The target is a plasmid stabilization protein from Geobacteraceae.

Target sequence: MNIRFLEPAQNELDDAFDWYEMEQSGLGHRFLAEIQSALKRITVFPDSCSVIAPGLRRCMTRKFPYILVYGVERDTVIVVAVAHMHRRPRYWQGR

Starting nanobody, numbered sequentially along the chain: QVQLQESGGGLVQAGGSLRLSCAASGTTISDKAMGWYRQAPGKQREWVAGIGRAGFTIYADFVKGRFTISRDNAKNTVFLQMNSLKPEDTAVYYCNRRPLLEVDYDDPWGKGTQVTVSS

Every structure and outcome here reflects how a computer model saw the interface, and none was measured at the bench.

With Arg98Leu in place, predicted binding fell steeply. Arg98, in the binder's CDR3 loop, had formed a salt bridge with Asp18 on a target helix. Leucine has no charge to offer that aspartate, which probably explains why the variant found no convincing way to dock. The starting design remained the parent.

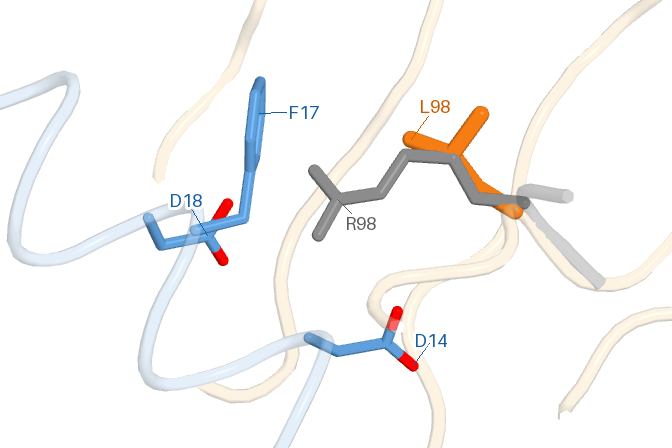
Arg98Leu on the parent's pose near target Asp14, Phe17 and Asp18, with the old side chain in gray, the new one in orange and target residues in blue. Dashes in these pictures mark polar contacts in a single prediction; a bond that most other predictions lack is treated as absent in the text.

When Asp106Tyr went into the binder, predicted affinity rose. This CDR3 aspartate had formed a salt bridge with the target's Arg4, whereas the tyrosine made no consistent contact. Elsewhere, binder Arg53 gained a hydrogen bond to the backbone of target Asn11. The contacts don't readily explain the improvement, but this variant became the parent.

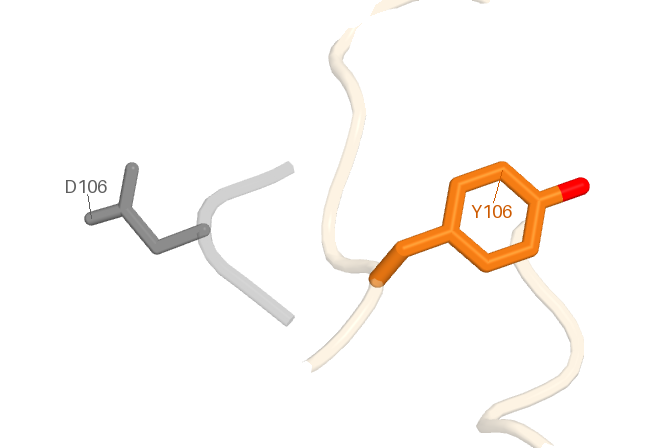
Asp106Tyr, with the old binder overlaid on the new pose and no target residue near enough to draw.

Carrying Arg98Tyr, Leu100Phe and Leu101Pro, the binder was expected to lose much of its affinity. It had no reliable pose. Besides removing the Arg98 salt bridge, the mutations replaced neighboring CDR3 leucines on a largely hydrophobic patch. Leu100 had rested against target Leu13, Asp14, Phe17 and Leu32, and Leu101 against Phe5, Leu13, Leu32 and Gln36. Any of these changes could have been responsible.

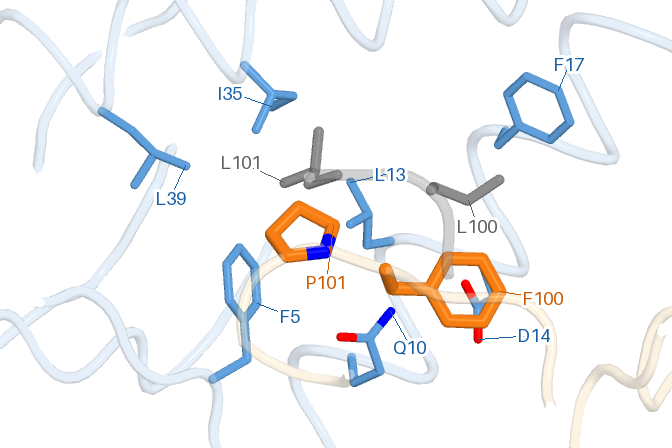
Leu100Phe and Leu101Pro on the parent's pose, near target residues including Phe5, Leu13, Phe17 and Ile35.

For predicted binding, Asp31Asn, Phe56Tyr and Leu100Phe together were highly detrimental. In CDR1, Asp31 had only grazed the target's Asn11, while Phe56 in CDR2 had lain across target Asp18, Glu21 and Met22. The variant could not be placed with confidence. A rigid ring might fit poorly where Leu100 had nestled, though that mutation was not tested alone.

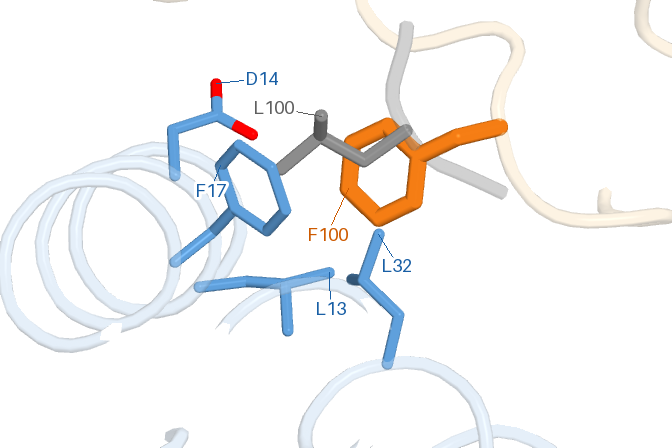
Leu100Phe beside target Leu13, Asp14, Phe17 and Leu32.

With Phe56Tyr, Ile58Ala and Arg98Tyr in place, modelled binding dropped sharply. No dependable pose emerged. Ile58, in CDR2, had merely brushed the target's Glu21, so it had little contact to lose. The likelier suspect was the loss of Arg98's charge opposite target Asp18, since replacing that arginine alone had already been costly.

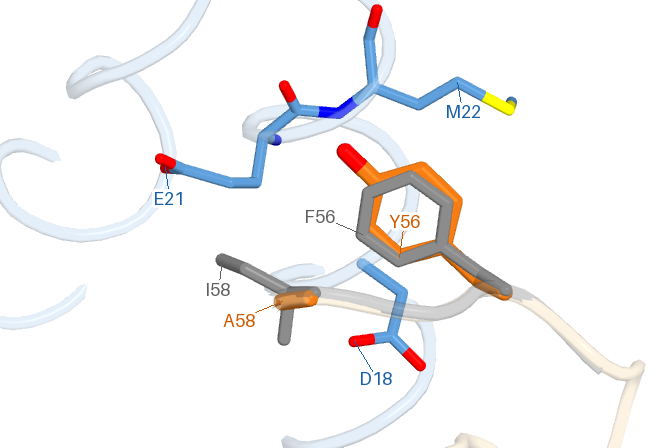
Phe56Tyr and Ile58Ala on the parent's pose, near target Asp18, Glu21 and Met22.

Putting Arg98Met and Tyr105Phe into the binder greatly lowered its predicted affinity. Tyr105, in CDR3, had leaned on the target's Phe5 and hydrogen bonded to its backbone. Phenylalanine lacks the hydroxyl, and methionine is long like arginine but uncharged. The docking became uncertain, as it had with every replacement of Arg98, suggesting that length or bulk could not substitute for charge.

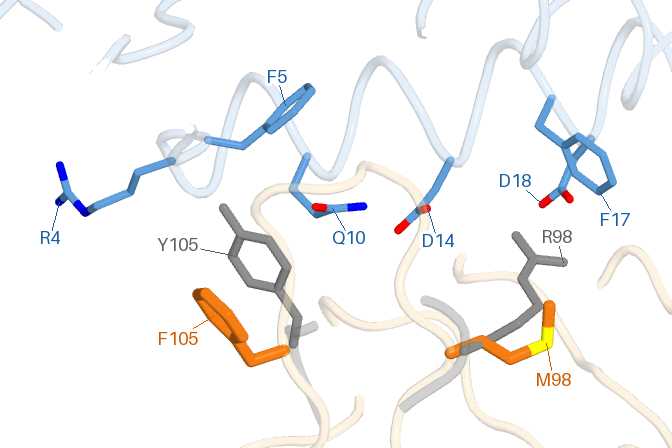
Arg98Met and Tyr105Phe on the parent's pose, near target residues including Phe5, Gln10, Asp14 and Asp18.

Once the binder carried Lys32Ala, its computed affinity plunged. The variant had no trustworthy pose, although this CDR1 lysine had only skimmed the target's Glu7 in the parent. So slight a contact hardly explains the loss. Lys32 had formed a salt bridge with that glutamate in the starting design, however, and its positive charge may still have helped.

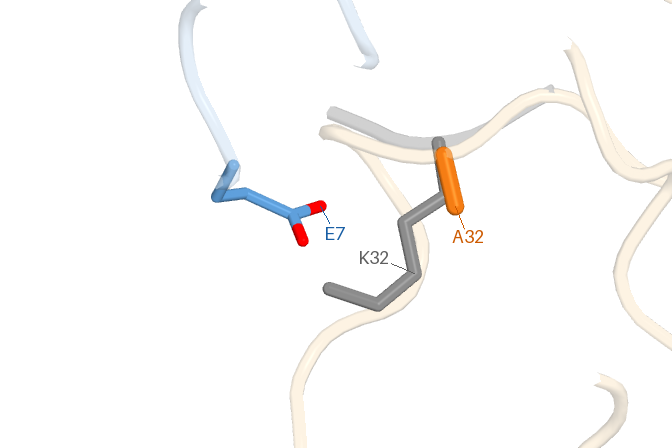
Lys32Ala on the parent's pose, near target Glu7.

For binding to the target, Phe56Tyr, Ile58His and Tyr106Asp were predicted to be beneficial. Tyr56 kept the old ring's contacts with target Asp18, Glu21 and Met22, and His58 settled against target Phe17, a plausible pairing of aromatic rings. The restored Asp106 recovered its salt bridge to target Arg4. Binder Arg98 also gained a salt bridge to target Asp14, while Arg53 lost its backbone hydrogen bond. No single mutation could claim the credit, and all three passed into the new parent.

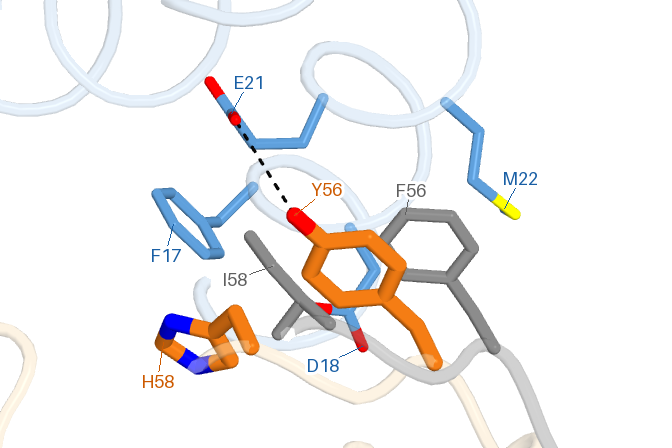
Phe56Tyr and Ile58His beside target Phe17, Asp18, Glu21 and Met22.

With Arg97Ile in place, predicted binding weakened drastically. This CDR3 arginine had formed a salt bridge with the target's Glu7, and isoleucine found no lasting partner. The whole binder shifted, and its Tyr56 lost contact with target Asp18. That distant effect suggested that Arg97 helped hold the nanobody in position.

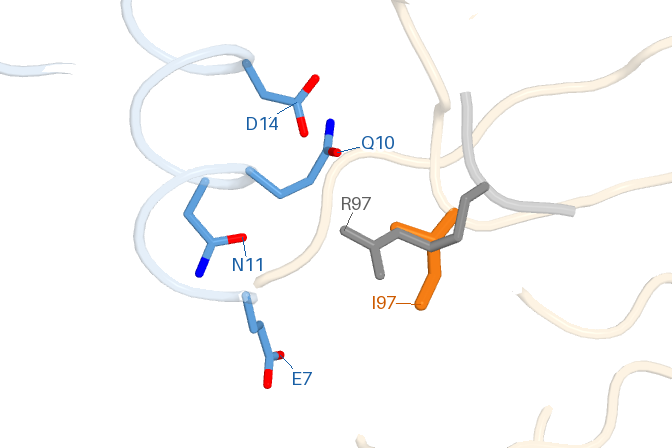
Arg97Ile near target Glu7, Gln10, Asn11 and Asp14.

When Gly52Val and Arg53Pro were introduced, modelled affinity fell a long way. In CDR2, Gly52 had sat just within reach of target Asp18, and Arg53 had made a hydrogen bond to target Asn11 and a salt bridge to Asp15. Proline could supply neither, and both mutations might have strained the loop. No credible pose remained.

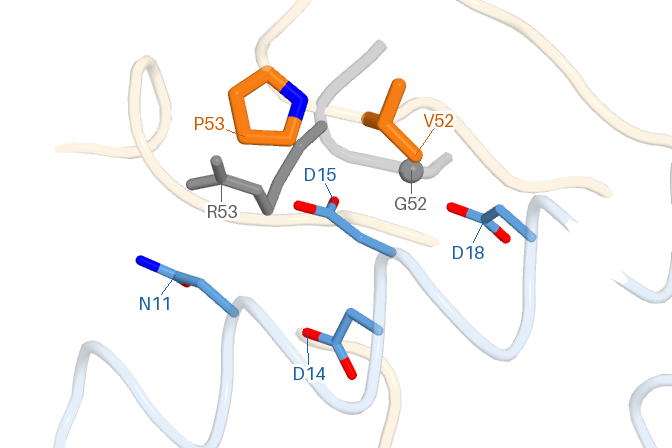
Gly52Val and Arg53Pro near target Asn11, Asp14, Asp15 and Asp18.

A binder carrying Asp31Gly and Leu100Pro was expected to have lower affinity. Position 31 still only grazed target Asn11, but Pro100 gave up the leucine's hold on target Leu13, Asp14, Phe17 and Leu32, and binder Arg98 lost its salt bridge to Asp14. Binder Trp47 reached target His29, and His58 picked up target Asp18 and Glu21, apparently without making up for the lost packing.

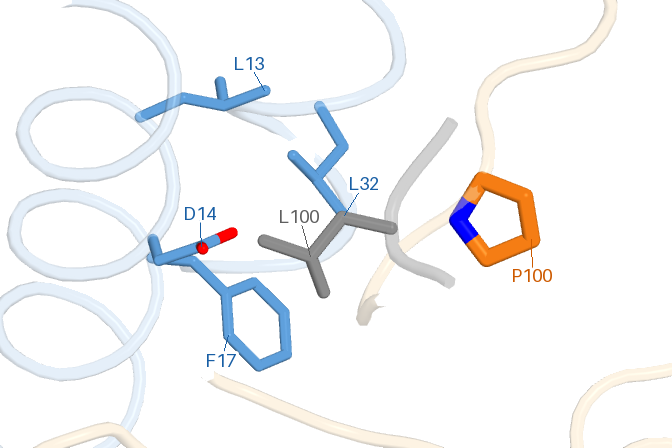
Leu100Pro near target Leu13, Asp14, Phe17 and Leu32.

For predicted binding, Tyr56Arg was very damaging. A positive charge might seem well suited to the target's Asp18 and Glu21, yet the arginine lost both contacts and kept only Met22. Binder His58 took up those acidic residues, while Arg98 again lost target Asp14. This stretch of helix seemed to prefer a broad ring lying across it.

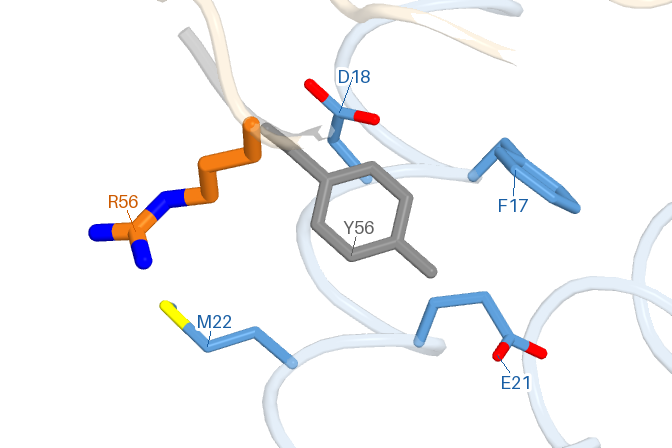
Tyr56Arg near target Phe17, Asp18, Glu21 and Met22.

With Gly52Asn in place, computed binding declined severely. Glycine had made only glancing contact with the target's Asp18, yet the variant had no well-defined pose. As with valine earlier, there may have been no room for a side chain, or CDR2 may have needed glycine's backbone freedom.

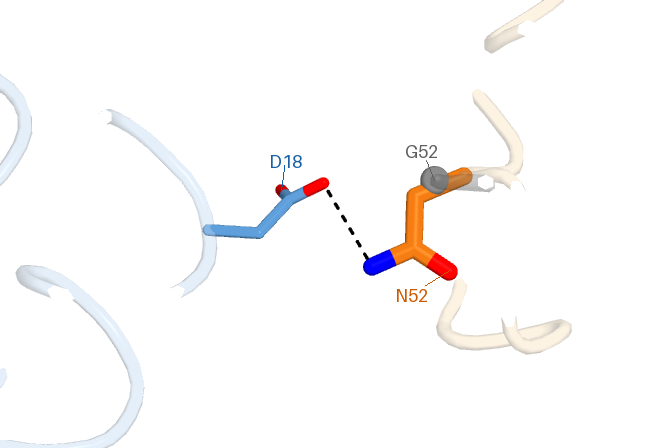
Gly52Asn near target Asp18.

When Ala33Ser, Tyr56Ile and His58Asn went in together, predicted affinity dropped heavily. Ser33, in CDR1, kept alanine's contact with target Asp14 and added a hydrogen bond. Ile56, however, lost target Glu21, and Asn58 only brushed the target's Phe17, where histidine had packed. Removing both rings probably cost more than the new bond returned.

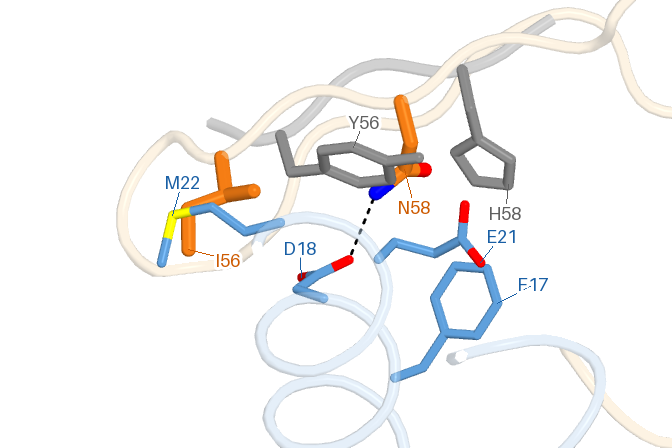
Tyr56Ile and His58Asn near target Phe17, Asp18, Glu21 and Met22.

Once the binder carried Lys32Gln and His58Met, its modelled affinity fell. In this parent, Lys32 formed a salt bridge with target Glu7, which glutamine reduced to a hydrogen bond. Met58 still lay against target Phe17, though binder Arg98 no longer did. The result fitted a preference for positive charge at position 32, but either mutation could have contributed.

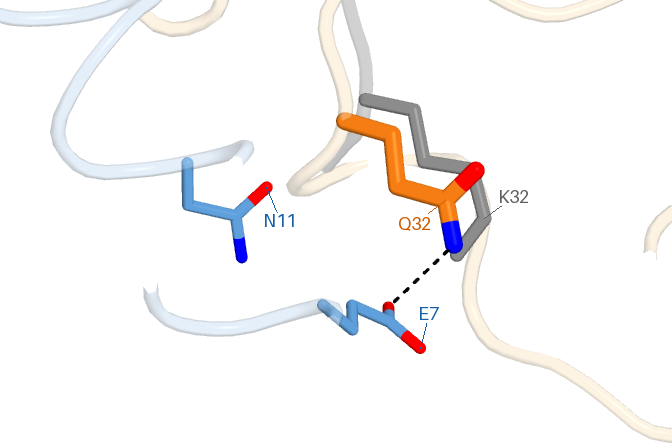
Lys32Gln near target Glu7 and Asn11.

For binding, Ala33Ile was predicted to be strongly unfavorable. Alanine's methyl group had sat directly against the target's Asp14, and with isoleucine the binder had no convincing pose. Since serine had kept that contact, the likely problem was a large, branched hydrophobic group crowding a charged residue.

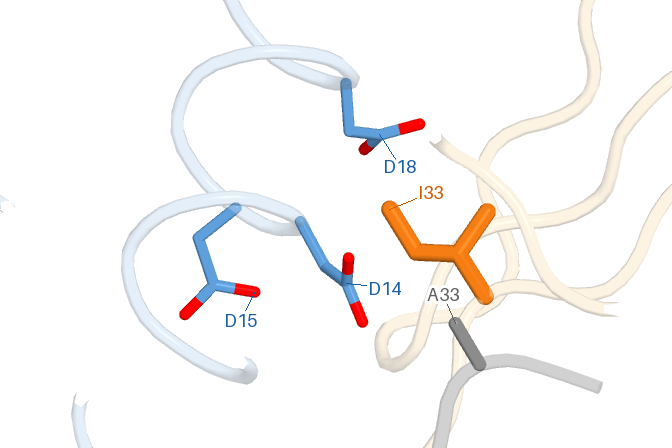
Ala33Ile near target Asp14, Asp15 and Asp18.

With Arg53Glu, His58Ala and Leu100Phe in place, expected binding fell dramatically. Glutamate put a negative charge where arginine had paired with target Asp15, alanine removed the ring beside target Phe17, and phenylalanine added bulk at the hydrophobic patch. The docking was unreliable. Charge repulsion was a plausible cause, though the effects could not be separated.

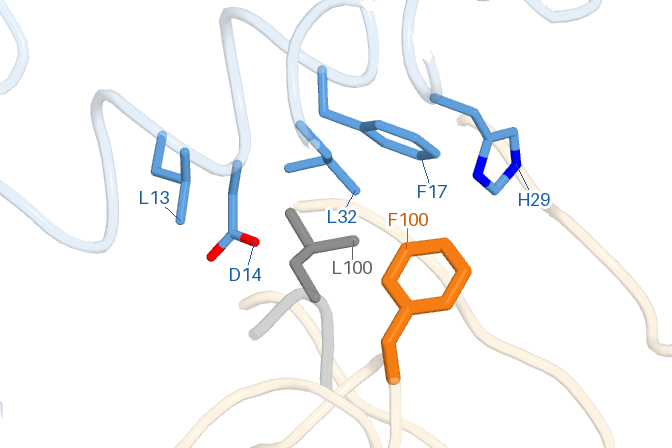
Leu100Phe on the parent's pose, near target Leu13, Asp14, Phe17, His29 and Leu32.

When Asp31Asn and Pro99Arg were put into the binder, predicted affinity rose substantially. Asn31 only grazed target Asn11, as aspartate had, and position 99 in CDR3 made no persistent contact before or after. The differences lay elsewhere: binder Arg97 gained contact with target Gln10 and a hydrogen bond to Asn11, binder Asp104 reached target Asn2, and Leu100 let go of target Leu13. Removing proline may have let CDR3 settle differently, and both mutations made the binder less negative near an acidic helix, but neither was tested alone. Both were kept.

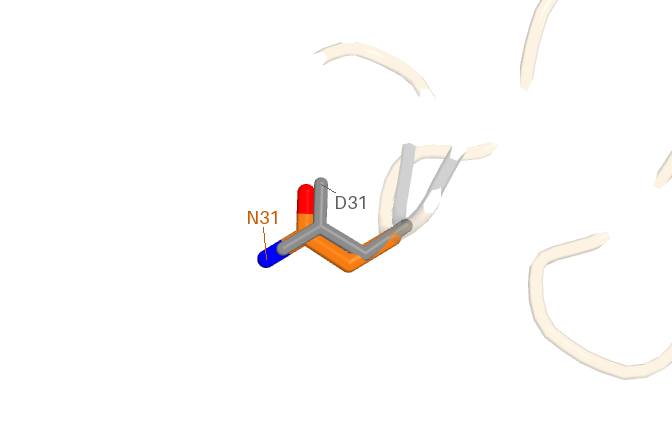
Asp31Asn, with no target residue near enough to draw.

That variant was the best overall. It differed from the start by Asp31Asn, Phe56Tyr, Ile58His and Pro99Arg, and had a confidently modelled interface and much stronger predicted binding.

Final sequence: QVQLQESGGGLVQAGGSLRLSCAASGTTISNKAMGWYRQAPGKQREWVAGIGRAGYTHYADFVKGRFTISRDNAKNTVFLQMNSLKPEDTAVYYCNRRRLLEVDYDDPWGKGTQVTVSS

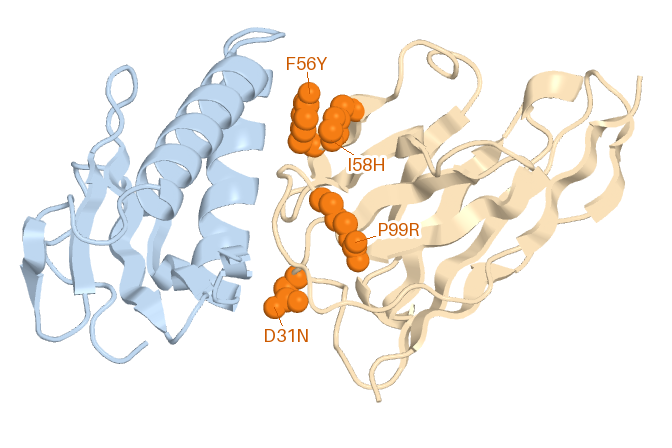
The whole final complex, with the target in pale blue, the binder in pale orange and side chains that differ from the start as orange spheres.

Against this target, the predictions favored positive charges along its acidic helix. Binder Arg97 paired with target Glu7, Arg53 with Asp15, and Arg98 with Asp14 and Asp18, while lysine was preferred at binder position 32. Every variant that removed one of these charges fared worse. The model also favored rings at binder positions 56 and 58, with tyrosine across target Asp18, Glu21 and Met22, and histidine against Phe17.

The best design kept binder Leu100 and Leu101 on the hydrophobic patch formed by target Phe5, Leu13, Phe17 and Leu32, with Val103 and Asp104 along the target's first strand. Binder Asp106 paired with target Arg4, although that salt bridge appeared dispensable. Asn31 and Arg99 were favored as a pair, despite making little direct contact.

The predictions argued against enlarging binder Gly52, putting a bulky residue in place of Ala33, or trading the ring at position 56 for arginine. Replacements of the CDR3 leucines also fared poorly, though they were only tried alongside other mutations.